# A nanobody against a TfoX N-terminal domain

A methionine sits on a strand at the heart of this site, with a phenylalanine on the loop beside it and a lysine- and arginine-rich tail nearby. The target is a TfoX N-terminal domain-containing protein from the Terrabacteria group, and the binder is a nanobody. All structures and binding effects here are computed, not measured.

Target sequence: MELQALRQHLEEAAEQAAPGVPLSFRAMFGGLAAYAYGQVFASLSDVGLALKLPAQAQAALLEEAGAKRLQYDPGSPPSKQYVVVPEGFLARPEALAPWVKASLEHVAGLPPKARRR

Starting nanobody: QVQLQQSGGGLVQAGGSLRLSCAASGRTFGDNSVGWFRQAPGKEREFVGGINFEFSYITYADSVRGRFTISRDDAKATVYLQMNSLKPEDTAVYYCATALELSLYFYESYFDIWGQGTQVTVSS

Folding the sequences together gives this model.
């Protein structure tokens, strides 16, 4: 799926999950990083849309068929924080929005990170 | 404050292998990226490969892709560069580097803390 389509699906689900919360996107190697509350919460790439989630939500999402830990290539370790959503969720905001909400709530509670300036 | 300690370099014949280590002291790498760079005599320092801990993303310069592998040991706060099928053109001083802030790119200017450098010499 193209990056612009992934971004649009994320934005639609986020508007449903947390109306009015501004998102921003930064280019990275091989994709986009999505930010809310000054925190990165999602990765968009050729492996799909991955959400940063607390451990219990990770376990719950991984029970869904087609969900997997983020892993950009076989030589990379699987992520301990990010789960790729099932592709079938992407065009269905009602299926995607609960997970986006969990991710946004998770990162809203994280300590502020230092920023390059 | 983090410091980076490098080891594992040396002299090897073409076709051989070496494994470089980059160990953080004082603190872990956290979510920060680690980059590997090298500088051959008379040349500018160039990117070799890097790992982004936030996304568990690893990438390589085209000149080393398929021959070099980056891995990590979180318990030891160490990142490794496994170099296989070494060629004389791989001869360089190798540096590891990390940023104080999250870096989504491996541009040299984004890295704040550098290891001391490790000489790798590949003889024909």
């Amino acid at each position: 799926m193209e990056l612009q389509a992934l971004r649009q699906h994320l934005e639609e689900a986020a508007e449903q999950a947390a109306p009015g919360v501004p998102l921003s996107f930064r280019a990275m190697f091989g994709g986009l990083a999505a930010y809310a509350y000054g925190q990165v919460f999602a990765s968009l790439s050729d492996v799909g849309l991955a959400l940063k989630l607390p451990a219990q939500a990770q376990a719950a999402l991984l029970e869904e068929a087609g969900a997997k830990r983020l892993q950009y290539d076989p030589g990379s370790p699987p992520s301990k924080q990010y789960v790729v959503v099932p592709e079938g969720f992407l065009a269905r905001p009602e299926a995607l929005a609960p997970w986006v909400k969990a991710s946004l709530e998770h990162v809203a509670g994280l300590p502020p990170k230092a920023r390059r300036r | 404050q983090v410091q980076l300690q490098q080891s594992g370099g040396g002299l090897v014949q073409a076709g051989g292998s070496l494994r470089l280590s980059c160990a953080a002291s004082g603190r872990t790498f956290g979510d920060n990226s680690v980059g590997w760079f090298r500088q051959a005599p008379g040349k500018e320092r160039e990117f070799v490969g890097g790992i982004n801990f936030e996304f568990s993303y690893i990438t390589y310069a085209d000149s080393v892709r398929g021959r070099f592998t980056i891995s990590r040991d979180d318990a030891k706060a160490t990142v490794y560069l496994q170099m296989n099928s070494l060629k004389p053109e791989d001869t360089a001083v190798y540096y590891c580097a990390t940023a104080l802030e999250l870096s989504l790119y491996f541009y040299e200017s984004y890295f704040d803390i550098w290891g001391q450098g490790t000489q790798v010499t590949v003889s024909s």

Numbering is sequential along each chain, not by an antibody scheme. Every mutation is in the binder, and each mutant is made from and compared with the running best, initially the starting nanobody.

## 1. Ser56 to Leu

Ser56 in CDR2 grazes target Tyr72 and the loop from Ser76 to Ser79. What does leucine do here?

Prediction: The mutant underperforms in silico and is dropped. It has no reliable pose, but the space beside this loop may be too tight for leucine.

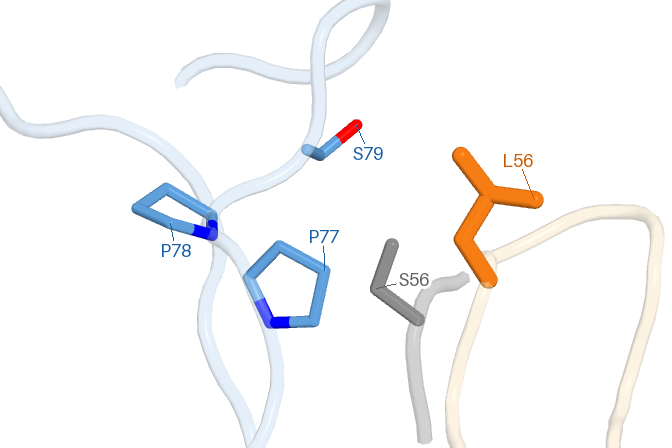
Ser56 to Leu near target Pro77, Pro78 and Ser79, with the old side chain gray, the new one orange and target residues blue. These views use one predicted model apiece and draw its polar contacts as dashes; some don't hold up in repeat predictions, and the text doesn't count them.

## 2. Tyr57 to Phe, Ile58 to Arg

In CDR2, Tyr57 rests against target Phe29 and Tyr72, while Ile58 skims the loop around target Asp73. How does this pair fare?

Prediction: Predicted affinity decreases, and neither mutation is kept. The binding mode is uncertain, so the lost hydroxyl and the added charge cannot be judged separately.

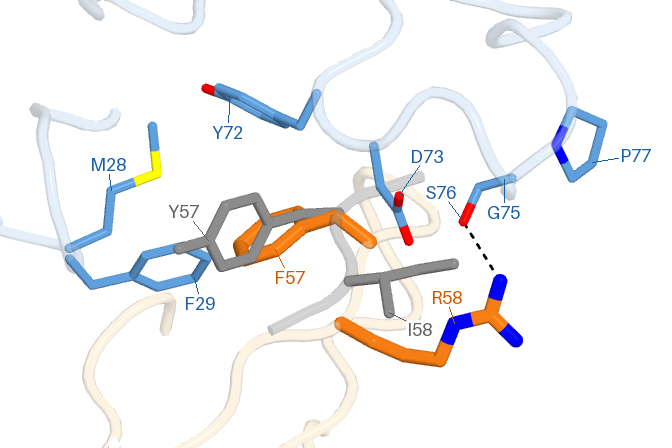
Tyr57 to Phe and Ile58 to Arg near target Phe29, Tyr72 and Asp73.

## 3. Tyr105 to Leu

Tyr105 in CDR3 lies along target Ala27, Met28 and Phe29 and hydrogen-bonds to the Ala27 backbone. What follows from trading it for leucine?

Prediction: A predicted gain makes this the running best. Leu105 touches only target Met28, and binder Phe106 leaves target Phe29. Fewer contacts do not explain a gain, though the smaller side chain may fit more easily.

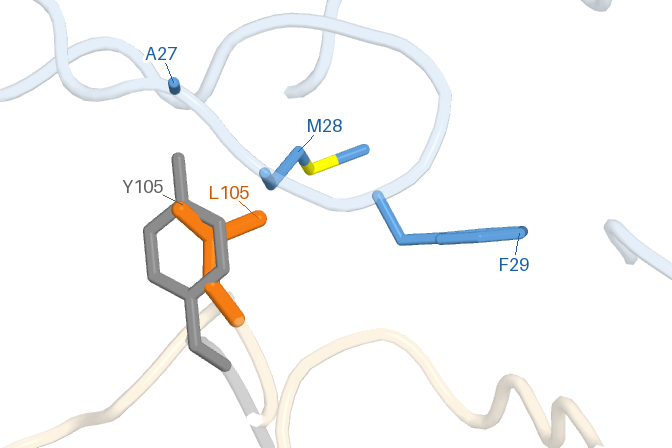
Tyr105 to Leu beside target Ala27, Met28 and Phe29.

## 4. Phe55 to Tyr, Leu104 to Lys

Phe55 in CDR2 nestles among target Met28, Ala33, Val40, Ser43, Leu70 and Tyr82. Leu104 in CDR3 contacts target Met28 and Tyr35 and shares a backbone hydrogen bond with Phe29. What if both become more polar?

Prediction: The predicted loss is large, and the pair is discarded. No dependable pose emerges. Burying a hydroxyl or a charge against this mostly nonpolar surface is plausibly costly.

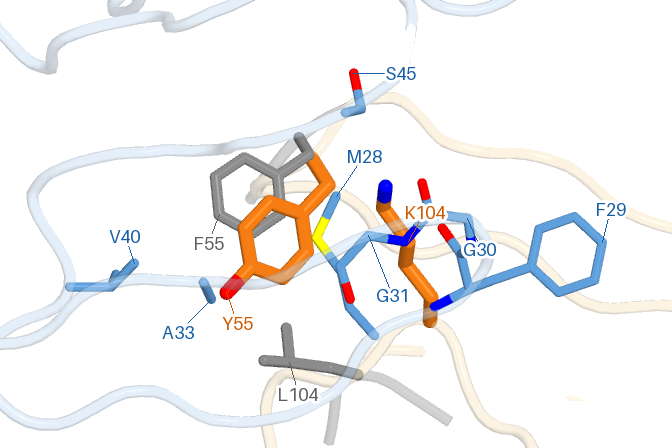
Phe55 to Tyr and Leu104 to Lys, laid onto the earlier pose, near target Met28, Phe29, Ala33 and Val40.

## 5. Phe55 to Tyr, Leu104 to Phe

The same two residues flank target Met28. What happens when Tyr55 is paired with an aromatic ring at 104?

Prediction: This mutant also underperforms in silico and is dropped, again without a trustworthy pose. Its loss is milder than the last, suggesting that position 104 tolerates phenylalanine better than lysine.

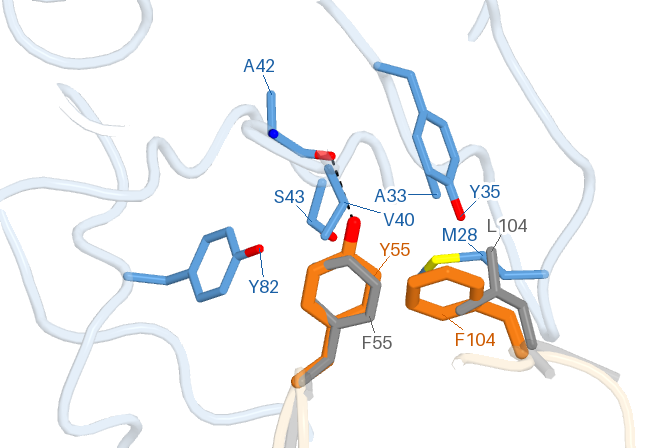
Phe55 to Tyr and Leu104 to Phe among target Met28, Ala33, Tyr35, Val40 and Tyr82.

## 6. Tyr110 to Asp

Tyr110 in CDR3 only brushes target Arg117 in the tail. How does an acid compare?

Prediction: Predicted affinity increases, and Asp110 joins the running best. It forms a salt bridge with target Arg116, which also gains backbone hydrogen bonds involving binder Glu101 and Ser109. Binder Leu104 reaches target Ala33. A negative charge probably helps hold the basic tail against CDR3.

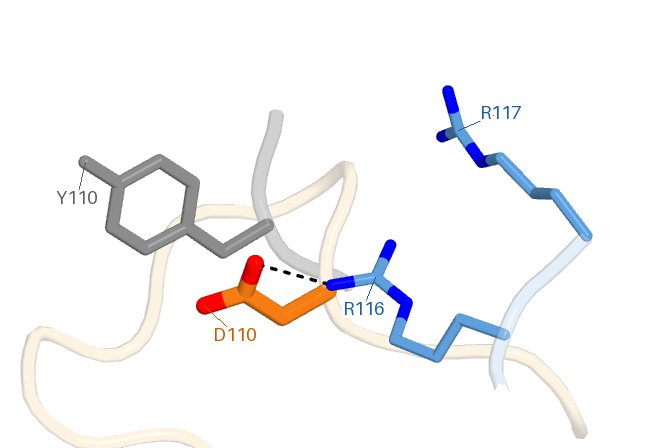
Tyr110 to Asp beside target Arg116 and Arg117.

## 7. Leu100 to Pro, Glu101 to Lys, Leu105 to Ile, Phe111 to Ile

In CDR3, Glu101 lies against target Ala114 to Arg116 and hydrogen-bonds to the Arg116 backbone. Leu105 covers target Ala27 to Phe29, while Leu100 and Phe111 graze the tail. What do these mutations do together?

Prediction: They are expected to hurt greatly, and none is kept. The pose is unresolved. Lysine facing a positive tail is one suspect, though proline could also distort the loop.

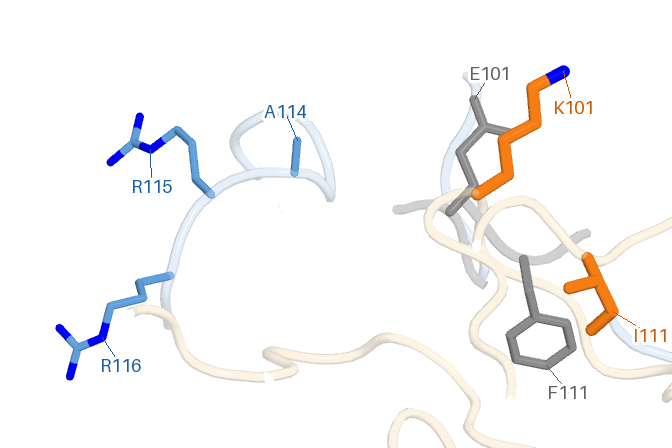
Glu101 to Lys and Phe111 to Ile near target Ala114, Arg115 and Arg116.

## 8. Asn32 to Gly, Tyr57 to Lys

Asn32 in CDR1 has no lasting target contact, and Tyr57 leans on target Phe29 and Tyr72. What is the effect of replacing both?

Prediction: The mutant outperforms the running best by a wide margin in silico and replaces it. Lys57 stays against target Tyr72 and hydrogen-bonds to the Phe29 backbone, while Gly32 makes no steady contact. Binder Phe55 adds target Ala42, and Ser109 loses its bond to target Arg116. Lysine's flexible chain may let CDR2 settle better, but glycine could contribute through loop shape.

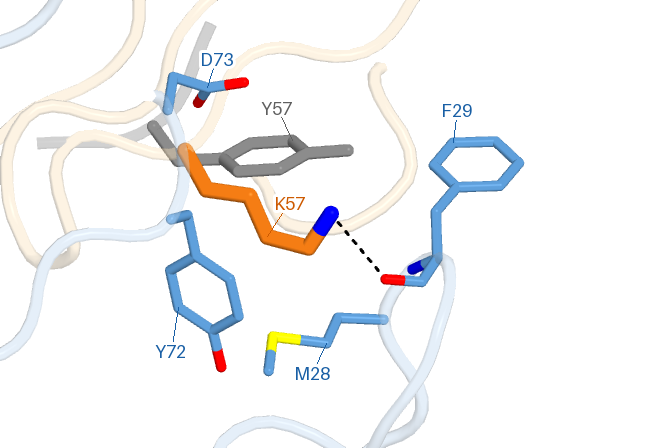
Tyr57 to Lys near target Met28, Phe29, Tyr72 and Asp73.

## 9. Glu108 to Ile

Glu108 in CDR3 makes no persistent contact with the target. Does a hydrophobic replacement matter?

Prediction: Predicted affinity is essentially unchanged, and the running best stands. Ile108 also stays clear of the target, which probably explains the indifference.

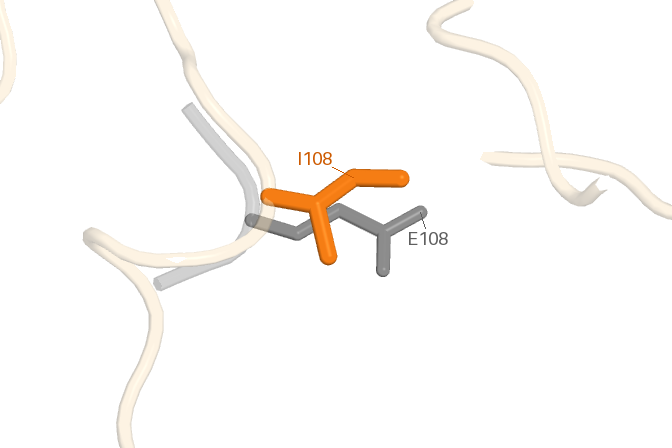
Glu108 to Ile, with no target residue close enough to be drawn.

## 10. Ile58 to Trp, Leu100 to Ile, Leu102 to Asn, Asp112 to His

Ile58 touches target Asp73 and makes a backbone hydrogen bond to it. In CDR3, Leu102 skims target Tyr35 and Val40, while Leu100 and Asp112 have no steady partners. How does this combination fare?

Prediction: It is rejected with a large predicted loss. Trp58 bonds to target Ser76 instead and meets Pro77, Ile100 and His112 reach target Arg116, and Asn102 grazes target Arg26. Binder Lys57 gains a salt bridge to target Asp73 but loses its Phe29 hydrogen bond, and binder Phe55 leaves target Ala42. The new contacts may come at the expense of CDR2's fit, though no single mutation can be blamed.

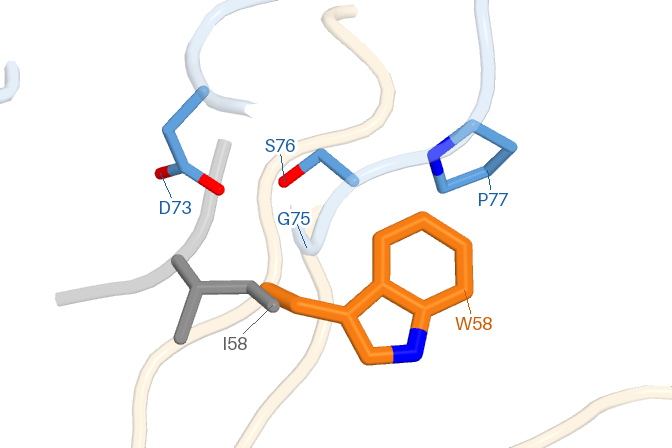
Ile58 to Trp beside target Asp73, Gly75, Ser76 and Pro77.

## 11. Glu101 to His

Glu101 now rests on target Arg116. What does histidine do in its place?

Prediction: Predicted affinity decreases sharply, so Glu101 stays. His101 merely brushes target Lys113, and binder Lys57 swaps its hydrogen bond to target Phe29 for simple contact. The tail seems to favor an acid here, consistent with the loss in the mutant containing Lys101.

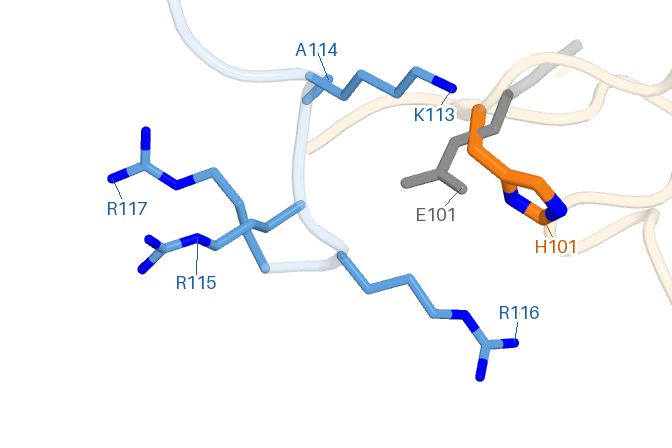
Glu101 to His near the target tail from Lys113 to Arg117.

## 12. Phe55 to Arg

Phe55 is now enclosed by target Met28, Ala33, Val40, Ala42, Ser43, Leu70, Tyr72 and Tyr82. How does arginine compare?

Prediction: Arginine is expected to hurt severely and is not kept. No credible pose is found, probably because this largely hydrophobic pocket cannot compensate for a buried charge.

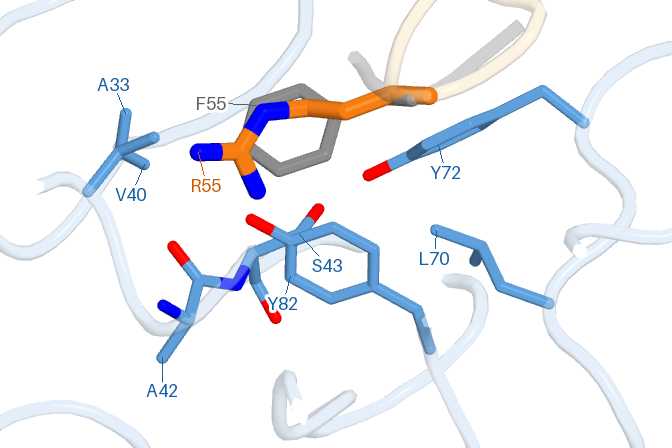
Phe55 to Arg, laid onto the earlier pose, among target Ala33, Val40, Leu70, Tyr72 and Tyr82.

## 13. Leu105 to Ile

Leu105 spans target Ala27, Met28 and Phe29. Does its isomer behave differently?

Prediction: There is a predicted loss, and leucine stays. Ile105 retains target Met28 and Phe29 but misses Ala27. Branching next to the backbone may keep it from lying along the strand.

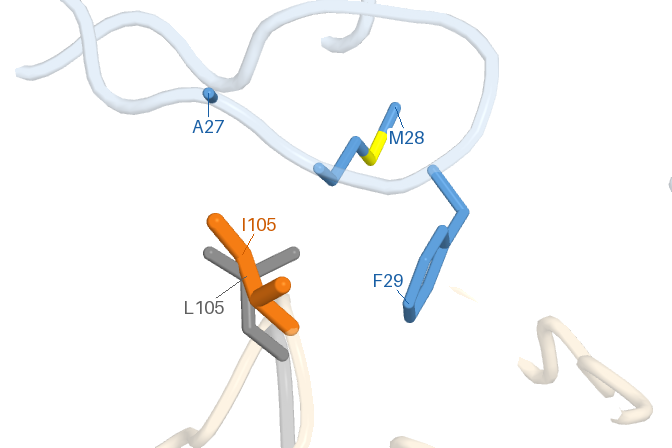
Leu105 to Ile beside target Ala27, Met28 and Phe29.

## 14. Leu104 to Gln

Leu104 now sits against target Arg26, Ala27, Met28 and Ala33. What does a polar side chain of similar size do?

Prediction: The mutant underperforms heavily in silico and is dropped. Gln104 only grazes target Arg26, the pose shifts, and binder Lys57 loses its hydrogen bond to target Phe29. Leucine's nonpolar packing likely helps position the whole nanobody.

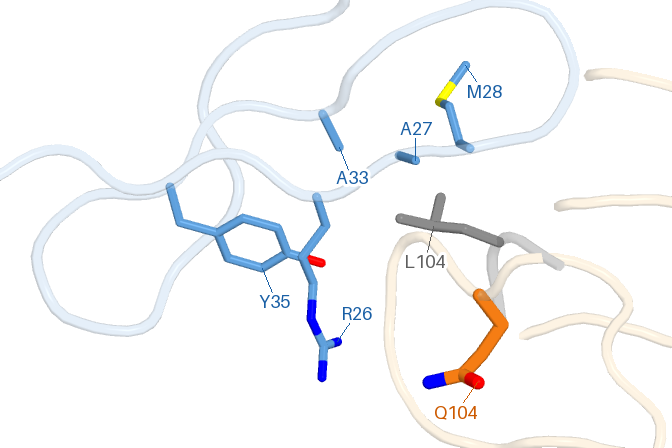
Leu104 to Gln near target Arg26, Ala27, Met28, Ala33 and Tyr35.

## 15. Phe55 to Asn, Leu104 to Val

Phe55 fills its pocket and Leu104 covers the neighboring strand, both touching target Met28 and Ala33. What if both shrink?

Prediction: A large predicted loss rules the pair out. The binder cannot be placed with confidence, and both mutations probably remove hydrophobic packing around target Met28.

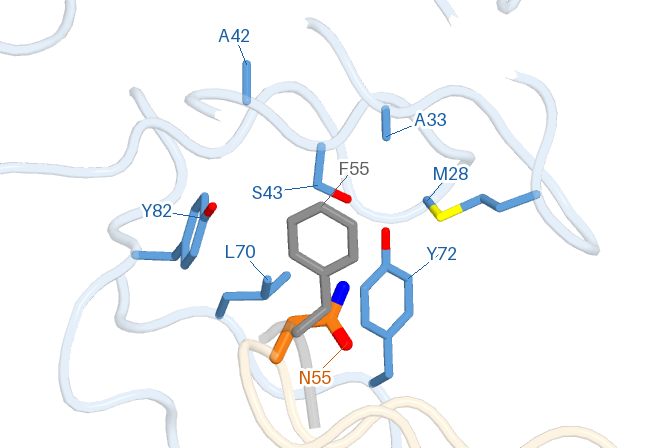
Phe55 to Asn, laid onto the earlier pose, among target Met28, Ala33, Leu70, Tyr72 and Tyr82.

## 16. Leu105 to Arg

Leu105 still lies along target Ala27 to Phe29. What does a long, charged side chain do there?

Prediction: The two designs perform about equally in silico, and leucine is retained. Arg105 contacts target Ala27 and Met28. Its stem, unbranched near the backbone like leucine's, may supply the packing while the charge stays in solvent.

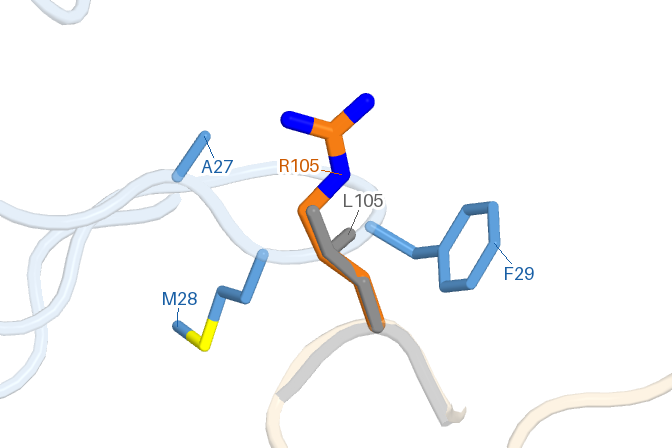
Leu105 to Arg beside target Ala27, Met28 and Phe29.

## 17. Leu104 to Val

Leu104 reaches target Arg26, Ala27, Met28 and Ala33. How does valine fare on its own?

Prediction: Predicted affinity decreases steeply, and Leu104 stays. Val104 touches only target Met28. Together with the glutamine result, this suggests the position needs reach as well as hydrophobicity.

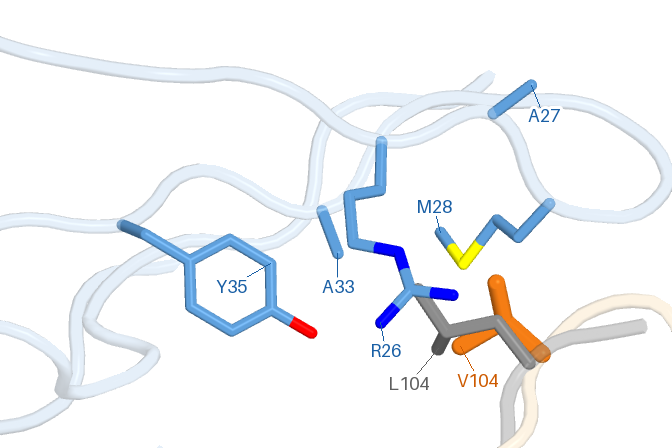
Leu104 to Val near target Arg26, Ala27, Met28, Ala33 and Tyr35.

## 18. Ser56 to Gly, Phe106 to Tyr, Tyr107 to Pro, Glu108 to Ile

Ser56 skims target Tyr72, Asp73, Ser76 and Pro77. Phe106 rests on target Phe29, while Tyr107 and Glu108 have no steady contacts. What do these mutations do together?

Prediction: They are expected to help, and all enter the running best. Gly56 and Tyr106 touch the target only lightly, and Pro107 and Ile108 stay clear. Binder Asp112 gains a salt bridge with target Arg116, while binder Lys57 loses its bond to target Phe29 and Leu104 leaves target Ala33. Glycine and proline may reshape the loops, but the credit cannot be assigned; Ile108 alone was neutral.

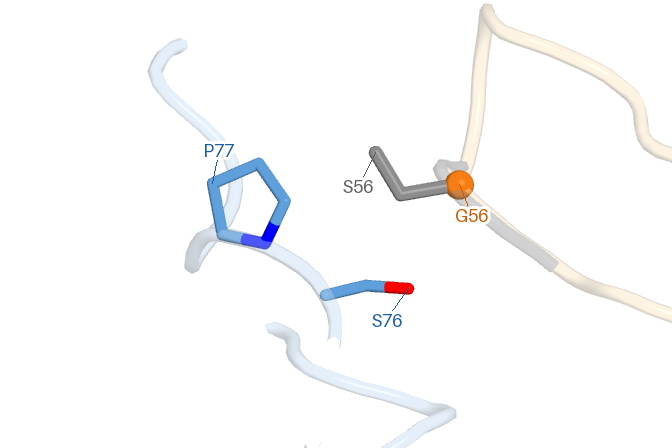
Ser56 to Gly beside target Ser76 and Pro77.

## The final design

The last mutant is the overall best, with a confidently modelled interface and a large predicted gain over the start. It carries Asn32 to Gly, Ser56 to Gly, Tyr57 to Lys, Tyr105 to Leu, Phe106 to Tyr, Tyr107 to Pro, Glu108 to Ile and Tyr110 to Asp.

Final nanobody: QVQLQQSGGGLVQAGGSLRLSCAASGRTFGDGSVGWFRQAPGKEREFVGGINFEFGKITYADSVRGRFTISRDDAKATVYLQMNSLKPEDTAVYYCATALELSLLYPISDFDIWGQGTQVTVSS

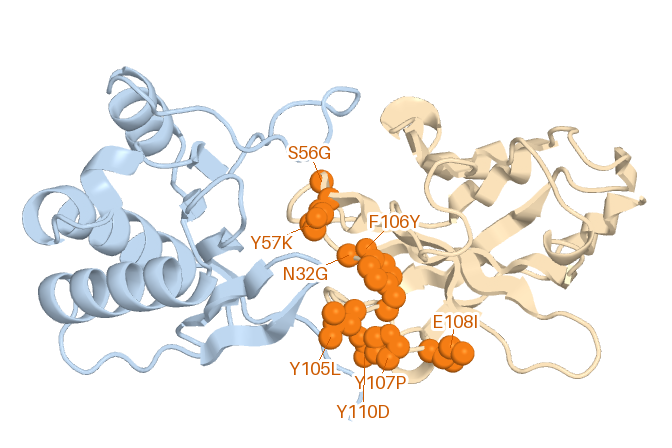
The final complex, with the target pale blue, the binder pale orange and side chains that differ from the start as orange spheres.

## What this target wants

The predictions favor hydrophobic packing around target Met28, with binder Phe55 in the pocket and Leu104 on the strand. Every mutant that replaces either underperforms in silico. Binder position 105 accepts leucine or arginine, with leucine preferred to tyrosine or isoleucine.

In CDR2, Glu54 pairs with target Lys52 and Tyr82, though it is never varied, and Ile58 makes a backbone hydrogen bond to target Asp73. A small residue at 56 and lysine at 57 appear suitable, although Gly56 and Lys57 arrive only alongside other mutations.

Toward the target's basic tail, the predictions favor acids: Glu101, Asp110 and, in the final pose, Asp112. They argue against polar or smaller residues at binder positions 55 and 104, leucine at 56, and giving up the negative charge at 101.